The starting design is a nanobody set against a CptIN family toxin from a type III toxin-antitoxin system of Mycoplasma anserisalpingitidis.

Target sequence: MKVKEGYCYHIKDEFFIKFDSQNLLINKEDNGYRPHFYAIRDFENNEILWMIPISSRIKKYKKIMNDKFSKFNRCNTIVIGEFAHRQRAFLIQNAFPIKETYIDHIHVI

Starting nanobody: QVQLVESGGGLVQAGGSLRLSCAASGSNFRILNSGWYRQAPGKERELVAAIFLGGSTNYADSVKGRFTISRDNAKNTVYLQMNSLKPEDTAVYYCNFQVLIIRSGRLVGYEYWGKGTPVTVSS

Predicted starting complex, target first:
């Protein structure tokens, strides 16, 4: 499977088991596996993909963003975006590097 | 870092058209969301149009059907096609990018604003 930047993917559970000590968000949200956004390939190590976990809990993360705006006049840890015509929270604060071998499949819209 | 270059504003008669451009340049970044905002004298800055990751768009009610936001990912450029312009569209237009940058071995989000592009629509 050829992975492309700017698409969402599901990641194998074995990654989260092996790298548990990295304070990763769990690979599930609600009744499903969490999609992850392939943001960018690392410029210094071509084997590394930077992944951002995505959440559908928009109300929760908008509240966190608003709190950060009121304190710091900015929020650089969470971005609300639209993917497949639905709002999603992109949790930049929880981004992590991964090798392509741990990508399971593309997230179907 | 990331630099923004805006263009395309100016003076136009009502009913006319303008196309705004905003190009982001730099290294080691990726655009998540892009948008155009405007601010008329004595008013607060308001969202005009946004284009999100995945290509979906959102427009202010006052511009729906007249304005179209688009982007060229290869050029890191966002466009605002403004048709059927009205005097009420007179404002300074600002582009906005929400980006990701790799910095010191981490992925970090940033928000960048253009300097603003004046648009004047005469009746």

Residues are numbered sequentially along each chain, not by an antibody scheme. All structures and outcomes here are computed predictions, and no affinity has been measured.

The binder lays all three CDR loops over a largely hydrophobic surface built mainly from strands. CDR1 reaches the target's E5, F37, A39, F43, V79 and I80. CDR2 covers F37, G81, E82 and F90, while CDR3 lies across I40, F43, W50, I52, I92 and A95.

## Variant 1: positions 52 and 57

Q: The binder's F52 rests against the target's G81 and E82, while T57 makes no lasting contact. What do F52M and T57A do together?

A: They give a predicted gain, and both are kept. M52 lies against the target's I80 and G81, and A57 stays out of contact. A flexible chain may fit this strand better than a ring, though neither mutation is tested alone.

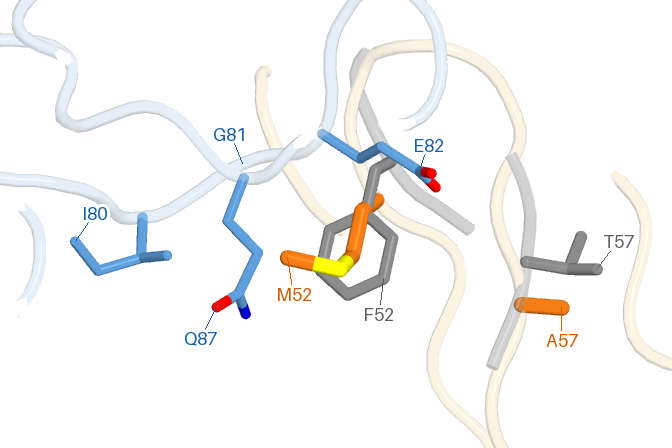
F52M and T57A near the target's I80, G81 and E82, with old side chains gray, new ones orange and target residues blue. Each close-up shows one of several predicted models, with close polar atoms joined by dashes; the discussion ignores those that don't recur across predictions.

## Variant 2: position 100

Q: In CDR3, L100 touches the target's I52 and I92. Does L100I make a difference?

A: The modelled interface holds level, so the mutation is set aside. I100 keeps I92 and trades I52 for A39, apparently an even exchange of hydrophobic contacts.

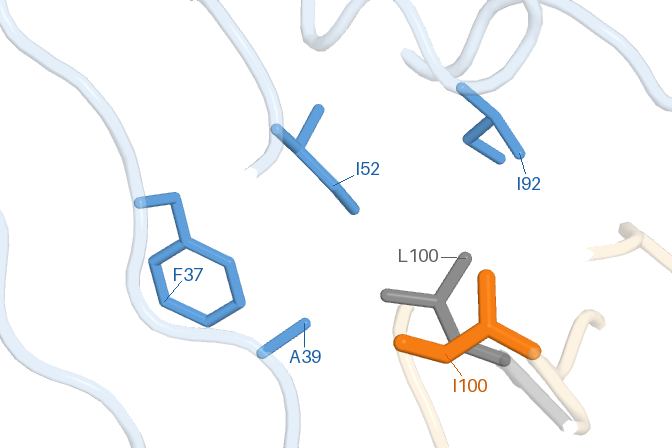
L100I among the target's A39, I52 and I92.

## Variant 3: positions 53 and 100

Q: The binder's L53 contacts the target's F37 and F90 and forms a backbone hydrogen bond with E82. What if L53G accompanies L100I, again replacing the leucine beside I52 and I92?

A: The predicted loss is large. G53 has no stable contact, while I100 again meets A39 and I92. Since L100I alone is neutral, the likely cause is glycine, which uncovers the aromatic rings and may loosen the loop.

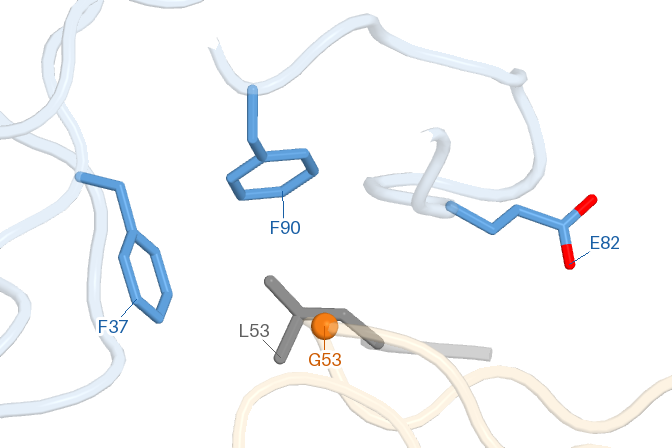
L53G beside the target's F37, E82 and F90.

## Variant 4: positions 28 and 52

Q: N28 leans on the target's F43, and M52 on I80 and G81. How do N28S and M52K fare?

A: The modelled interface deteriorates sharply. The binder cannot be placed reliably, so there are no new contacts to read. Burying lysine's charge could be costly, but shortening residue 28 may also contribute.

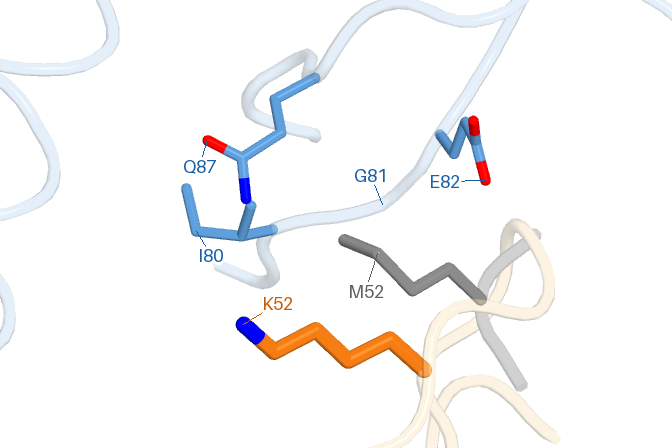
M52K with the target's I80, G81 and E82.

## Variant 5: positions 52 and 100

Q: M52 still lies by the target's I80 and G81, and L100 by I52 and I92. What about M52L with L100I?

A: The modelled interface improves, and both mutations join the best design so far. L52 only grazes I80 and G81, while I100 meets I40 and I92. The earlier neutral L100I result points to M52L or the combination, but the contacts offer no clear explanation.

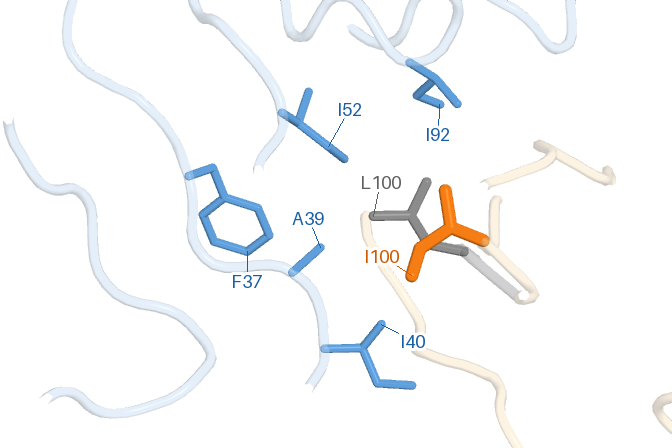
L100I near the target's I40, I52 and I92.

## Variant 6: position 28

Q: The binder's N28 sits against the target's F43. What does an aromatic ring do here, in N28Y?

A: The prediction is essentially unchanged, and N28 stays. Y28 also touches F43, while the binder's I102 loses the target's D42. The ring seems to offer no net advantage.

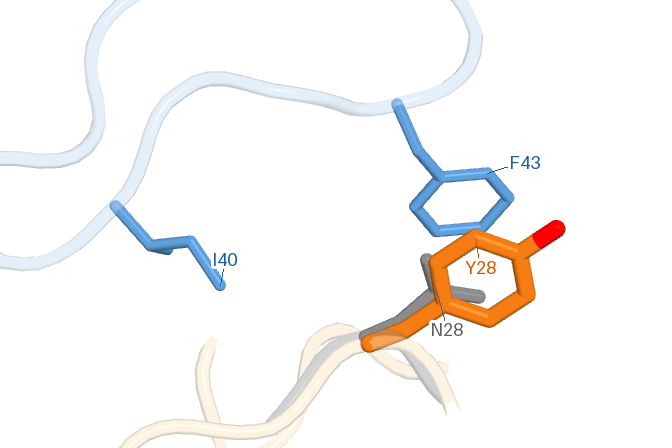
N28Y beside the target's I40 and F43.

## Variant 7: positions 102 and 105

Q: I102 contacts the target's I40, D42 and W50, and G105 just brushes W50. What follows from I102V and G105M?

A: The result is neither a predicted gain nor a loss, and neither mutation is kept. V102 retains only W50, which M105 merely skims. A smaller hydrophobic residue seems tolerable at 102, at least in this pairing.

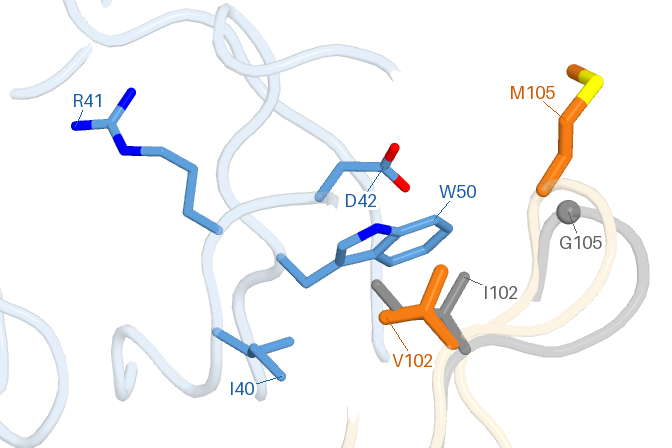
I102V and G105M around the target's I40, D42 and W50.

## Variant 8: positions 32 and 53

Q: L32 touches the target's V79 and I92. L53 touches F37 and F90, with its backbone bonded to E82. How do L32I and L53V compare?

A: They bring a large predicted loss. I32 contacts F37 and V79, and V53 keeps both rings but loses the backbone bond. Branching close to the backbone may suit one or both sites poorly, even though the chemistry remains hydrophobic.

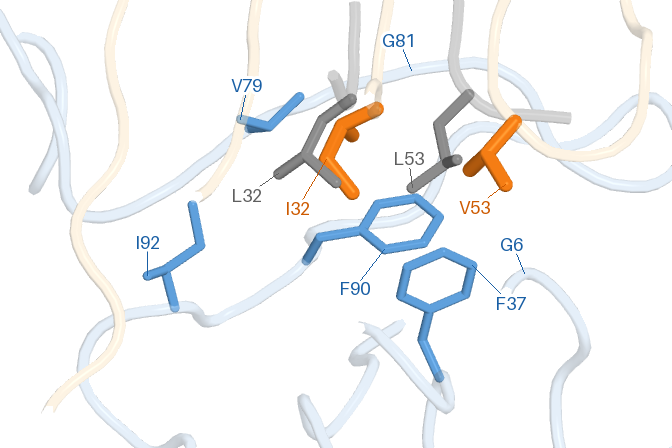
L32I and L53V among the target's F37, V79, F90 and I92.

## Variant 9: position 33

Q: The binder's N33 hydrogen-bonds to the backbone of the target's I80. What happens with N33L?

A: The modelled interface improves greatly, and this becomes the best design so far. L33 settles against V79. Elsewhere, the binder's R30 gains I40 and F43, and L32 gains F90, while L53 loses F90 and both L53 and S56 lose hydrogen bonds to E82. Hydrophobic contact and the accompanying shift in fit appear to outweigh the lost bonds.

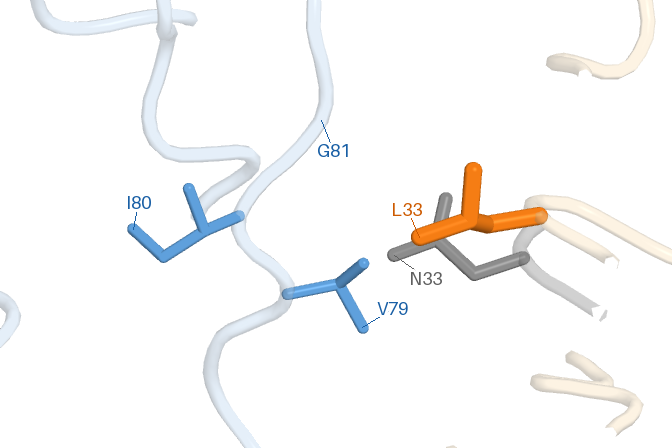
N33L beside the target's V79, I80 and G81.

## Variant 10: positions 52 and 106

Q: L52 now rests on the target's F83 and F90, while R106 lightly touches W50. What do L52Y and R106I bring?

A: A large predicted loss follows. Y52 adds G81 and E82, including a hydrogen bond to the E82 backbone, and I106 remains peripheral. However, the binder's L32 loses I92, L33 loses V79, and S56 loses its bond to the E82 backbone. Tyrosine may displace its neighbours, though R106I could share responsibility.

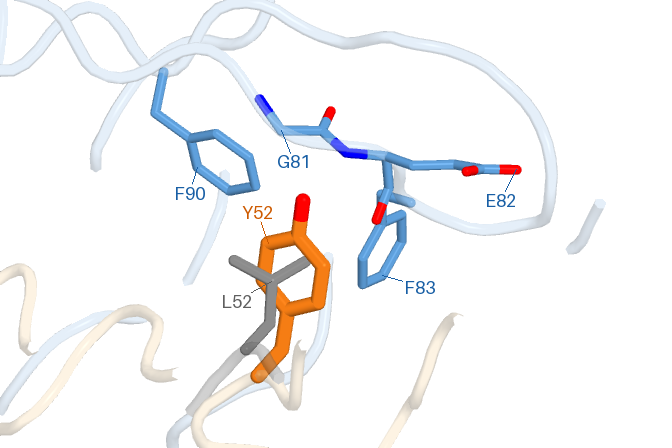
L52Y with the target's G81, E82, F83 and F90.

## Variant 11: position 52

Q: Starting again from L52 against the target's F83 and F90, what does L52D do?

A: The modelled interface deteriorates. D52 retains only F83, and the binder's S56 loses its bond to E82. A carboxylate probably makes a poor partner for aromatic rings, especially near the acidic E82.

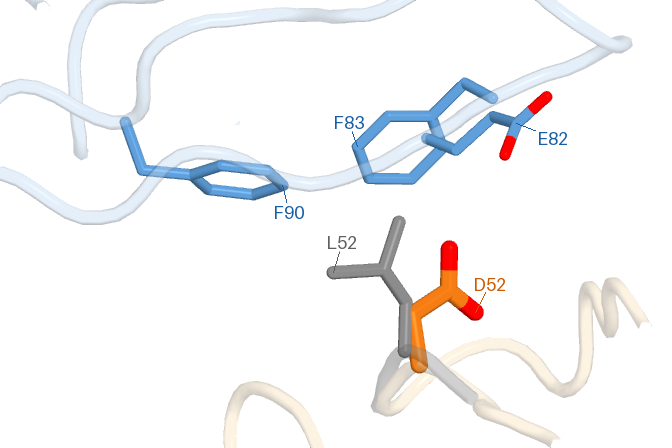
L52D near the target's E82, F83 and F90.

## Variant 12: position 107

Q: The binder's L107 nestles among the target's W50, I52 and A95. Where does L107T lead?

A: It leads to a large predicted loss, with no dependable placement of the binder. Threonine is shorter and more polar, so this single mutation suggests that the hydrophobic patch is an important anchor.

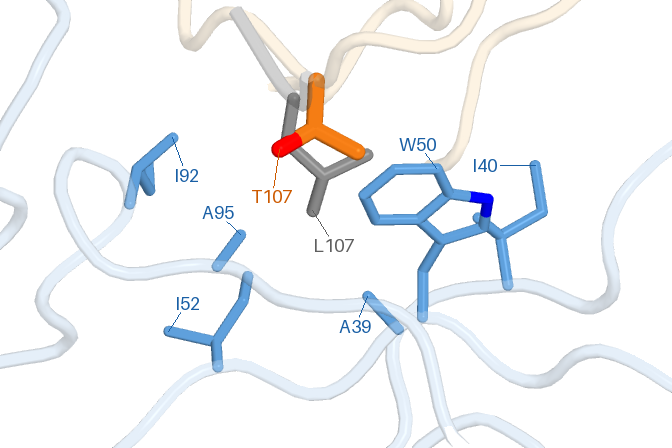
L107T among the target's W50, I52 and A95.

## Variant 13: positions 30 and 107

Q: R30 forms a salt bridge with the target's E5 and contacts I40 and F43. L107 meets W50, I52 and A95. What about R30S with L107I?

A: The pair produces a predicted loss. S30 touches I40 and bonds to the A39 backbone, but gives up E5 and F43. I107 keeps leucine's partners and adds I92. The missing salt bridge is a plausible cause, although it is not isolated.

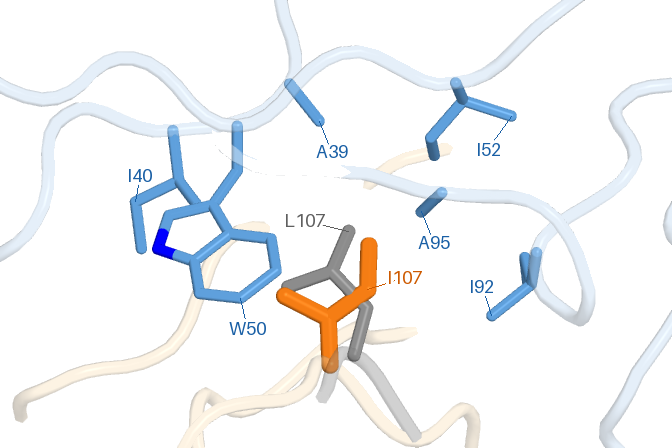
L107I with the target's W50, I52, I92 and A95.

## Variant 14: positions 58 and 109

Q: N58 touches the target's E82, and G109 shares a backbone hydrogen bond with N76. How do N58Q and G109S fare?

A: The modelled interface is about as good as before, and neither mutation is adopted. Q58 bonds to the E82 backbone, while S109 adds a bond to N76 and touches I92. The binder's L32 and I100 both lose I92, which may cancel the additions.

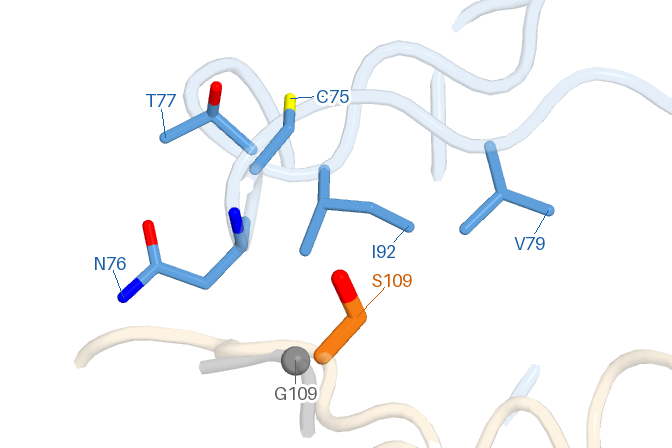
G109S beside the target's N76 and I92.

## Variant 15: position 102

Q: I102 now lies among the target's I40, D42, F43 and W50. What is the effect of I102Y?

A: The modelled interface deteriorates badly. Y102 hydrogen-bonds to D42 and keeps F43 and W50, but leaves I40. The binder's R30, L32 and L53 also lose contacts, suggesting that the bulky ring disturbs the wider fit.

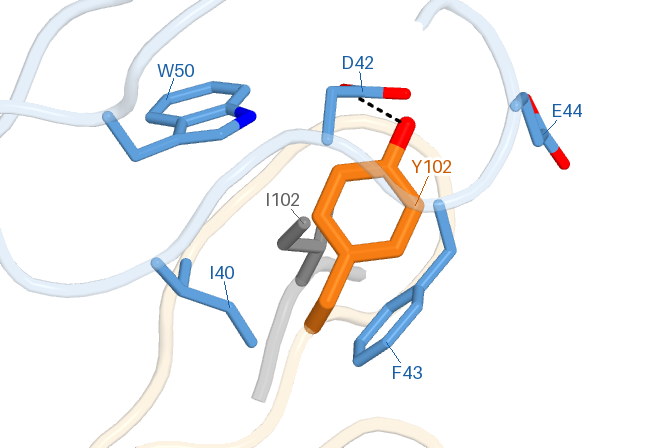
I102Y among the target's I40, D42, F43 and W50.

## Variant 16: positions 30 and 105

Q: R30 pairs with the target's E5 and touches I40 and F43, while G105 skirts W50. What do R30E and G105N do?

A: Together they cause a large predicted loss. E30 keeps I40 but puts a negative charge near E5, and N105 hardly engages W50. Replacing attraction with repulsion is the likeliest explanation, though G105N may contribute.

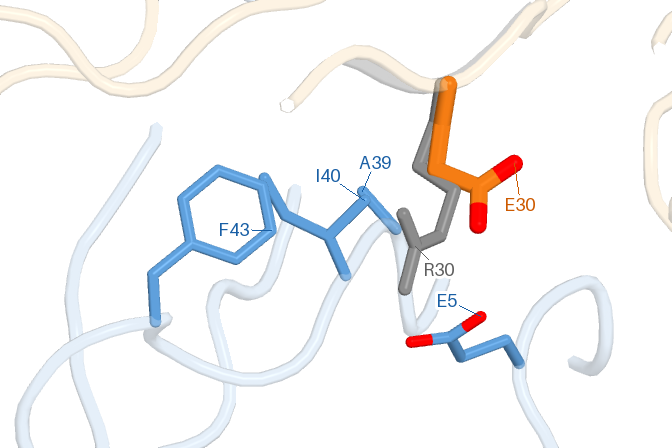
R30E near the target's E5, I40 and F43.

## Variant 17: positions 29 and 102

Q: F29 grazes the target's F43, and I102 contacts I40, D42, F43 and W50. What comes of F29L and I102Q?

A: The outcome is a predicted loss. L29 has no lasting contact. Q102 bonds to D42 and the F43 backbone but leaves I40, and the binder's R30 loses F43. As with tyrosine, polar bonds may not compensate for a disturbed hydrophobic fit, though F29L clouds the comparison.

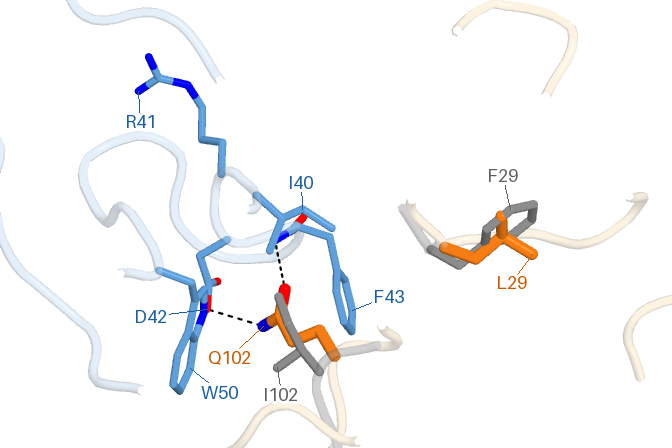
I102Q and F29L around the target's I40, D42, F43 and W50.

## Variant 18: positions 28 and 108

Q: N28 touches the target's F43, while V108 brushes N76 and I92. How does the binder respond to N28S and V108A?

A: The modelled interface deteriorates greatly. Neither new residue holds a contact, and the binder's L32, L33 and L53 lose I92, V79 and A39, respectively. These outlying residues may support the central fit. Both variants containing N28S fare poorly, but neither isolates it.

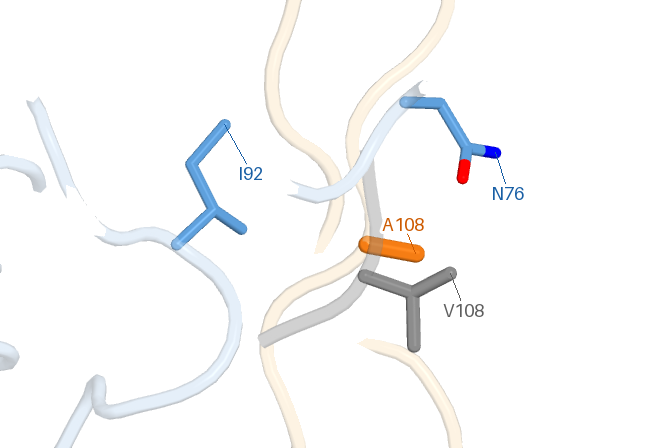
V108A beside the target's N76 and I92.

## Variant 19: position 33

Q: The binder's L33 sits against the target's V79. What does L33Y change?

A: It yields a predicted loss. Y33 keeps V79 and also reaches G81, so contact alone does not explain the result. Leucine's smaller, wholly nonpolar side chain may suit the space better.

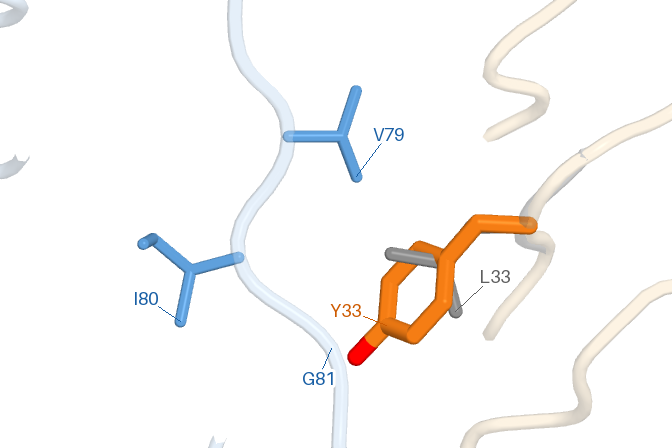
L33Y with the target's V79, I80 and G81.

## What the target wants

The best design overall is variant 9, carrying N33L, F52L, T57A and L100I. Its modelled interface is confidently placed and greatly improved over the start.

Final nanobody: QVQLVESGGGLVQAGGSLRLSCAASGSNFRILLSGWYRQAPGKERELVAAILLGGSANYADSVKGRFTISRDNAKNTVYLQMNSLKPEDTAVYYCNFQVIIIRSGRLVGYEYWGKGTPVTVSS

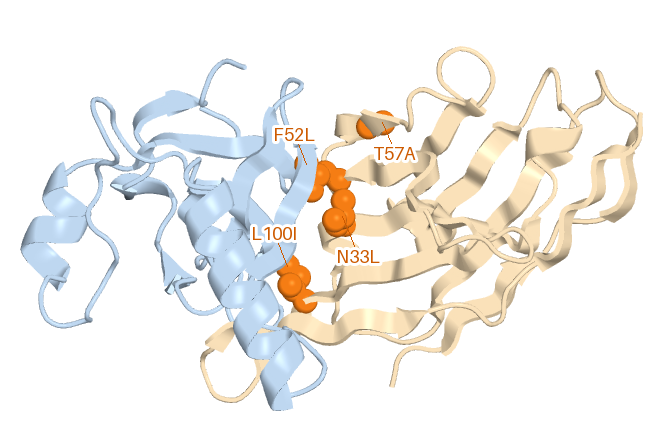
The final complex, with the target pale blue, the binder pale orange and side chains that differ from the start as orange spheres.

The predictions favor medium-sized aliphatic side chains across this surface. Binder L33 against the target's V79 has the clearest support, outperforming both asparagine and tyrosine. L32 and L53 cover the region around F37, L52 meets F83 and F90, and L107 anchors on W50, I52 and A95. Position 100, beside I92, accepts leucine or isoleucine, while 102, beside W50, suits isoleucine and seems to tolerate valine.

Around this core, the predictions favor keeping binder R30 opposite the target's E5 and a residue that reaches F43 at 28. Binder S56 and G109 supply hydrogen bonds to the backbones of E82 and N76.

The models disfavor aspartate at 52, threonine at 107, glycine at 53 and tyrosine at 33 or 102. Paired mutations also caution against glutamate at 30, lysine or tyrosine at 52, and swapping the leucines at 32 and 53 for isoleucine and valine. Throughout, preserving the hydrophobic fit is predicted to matter more than adding hydrogen bonds.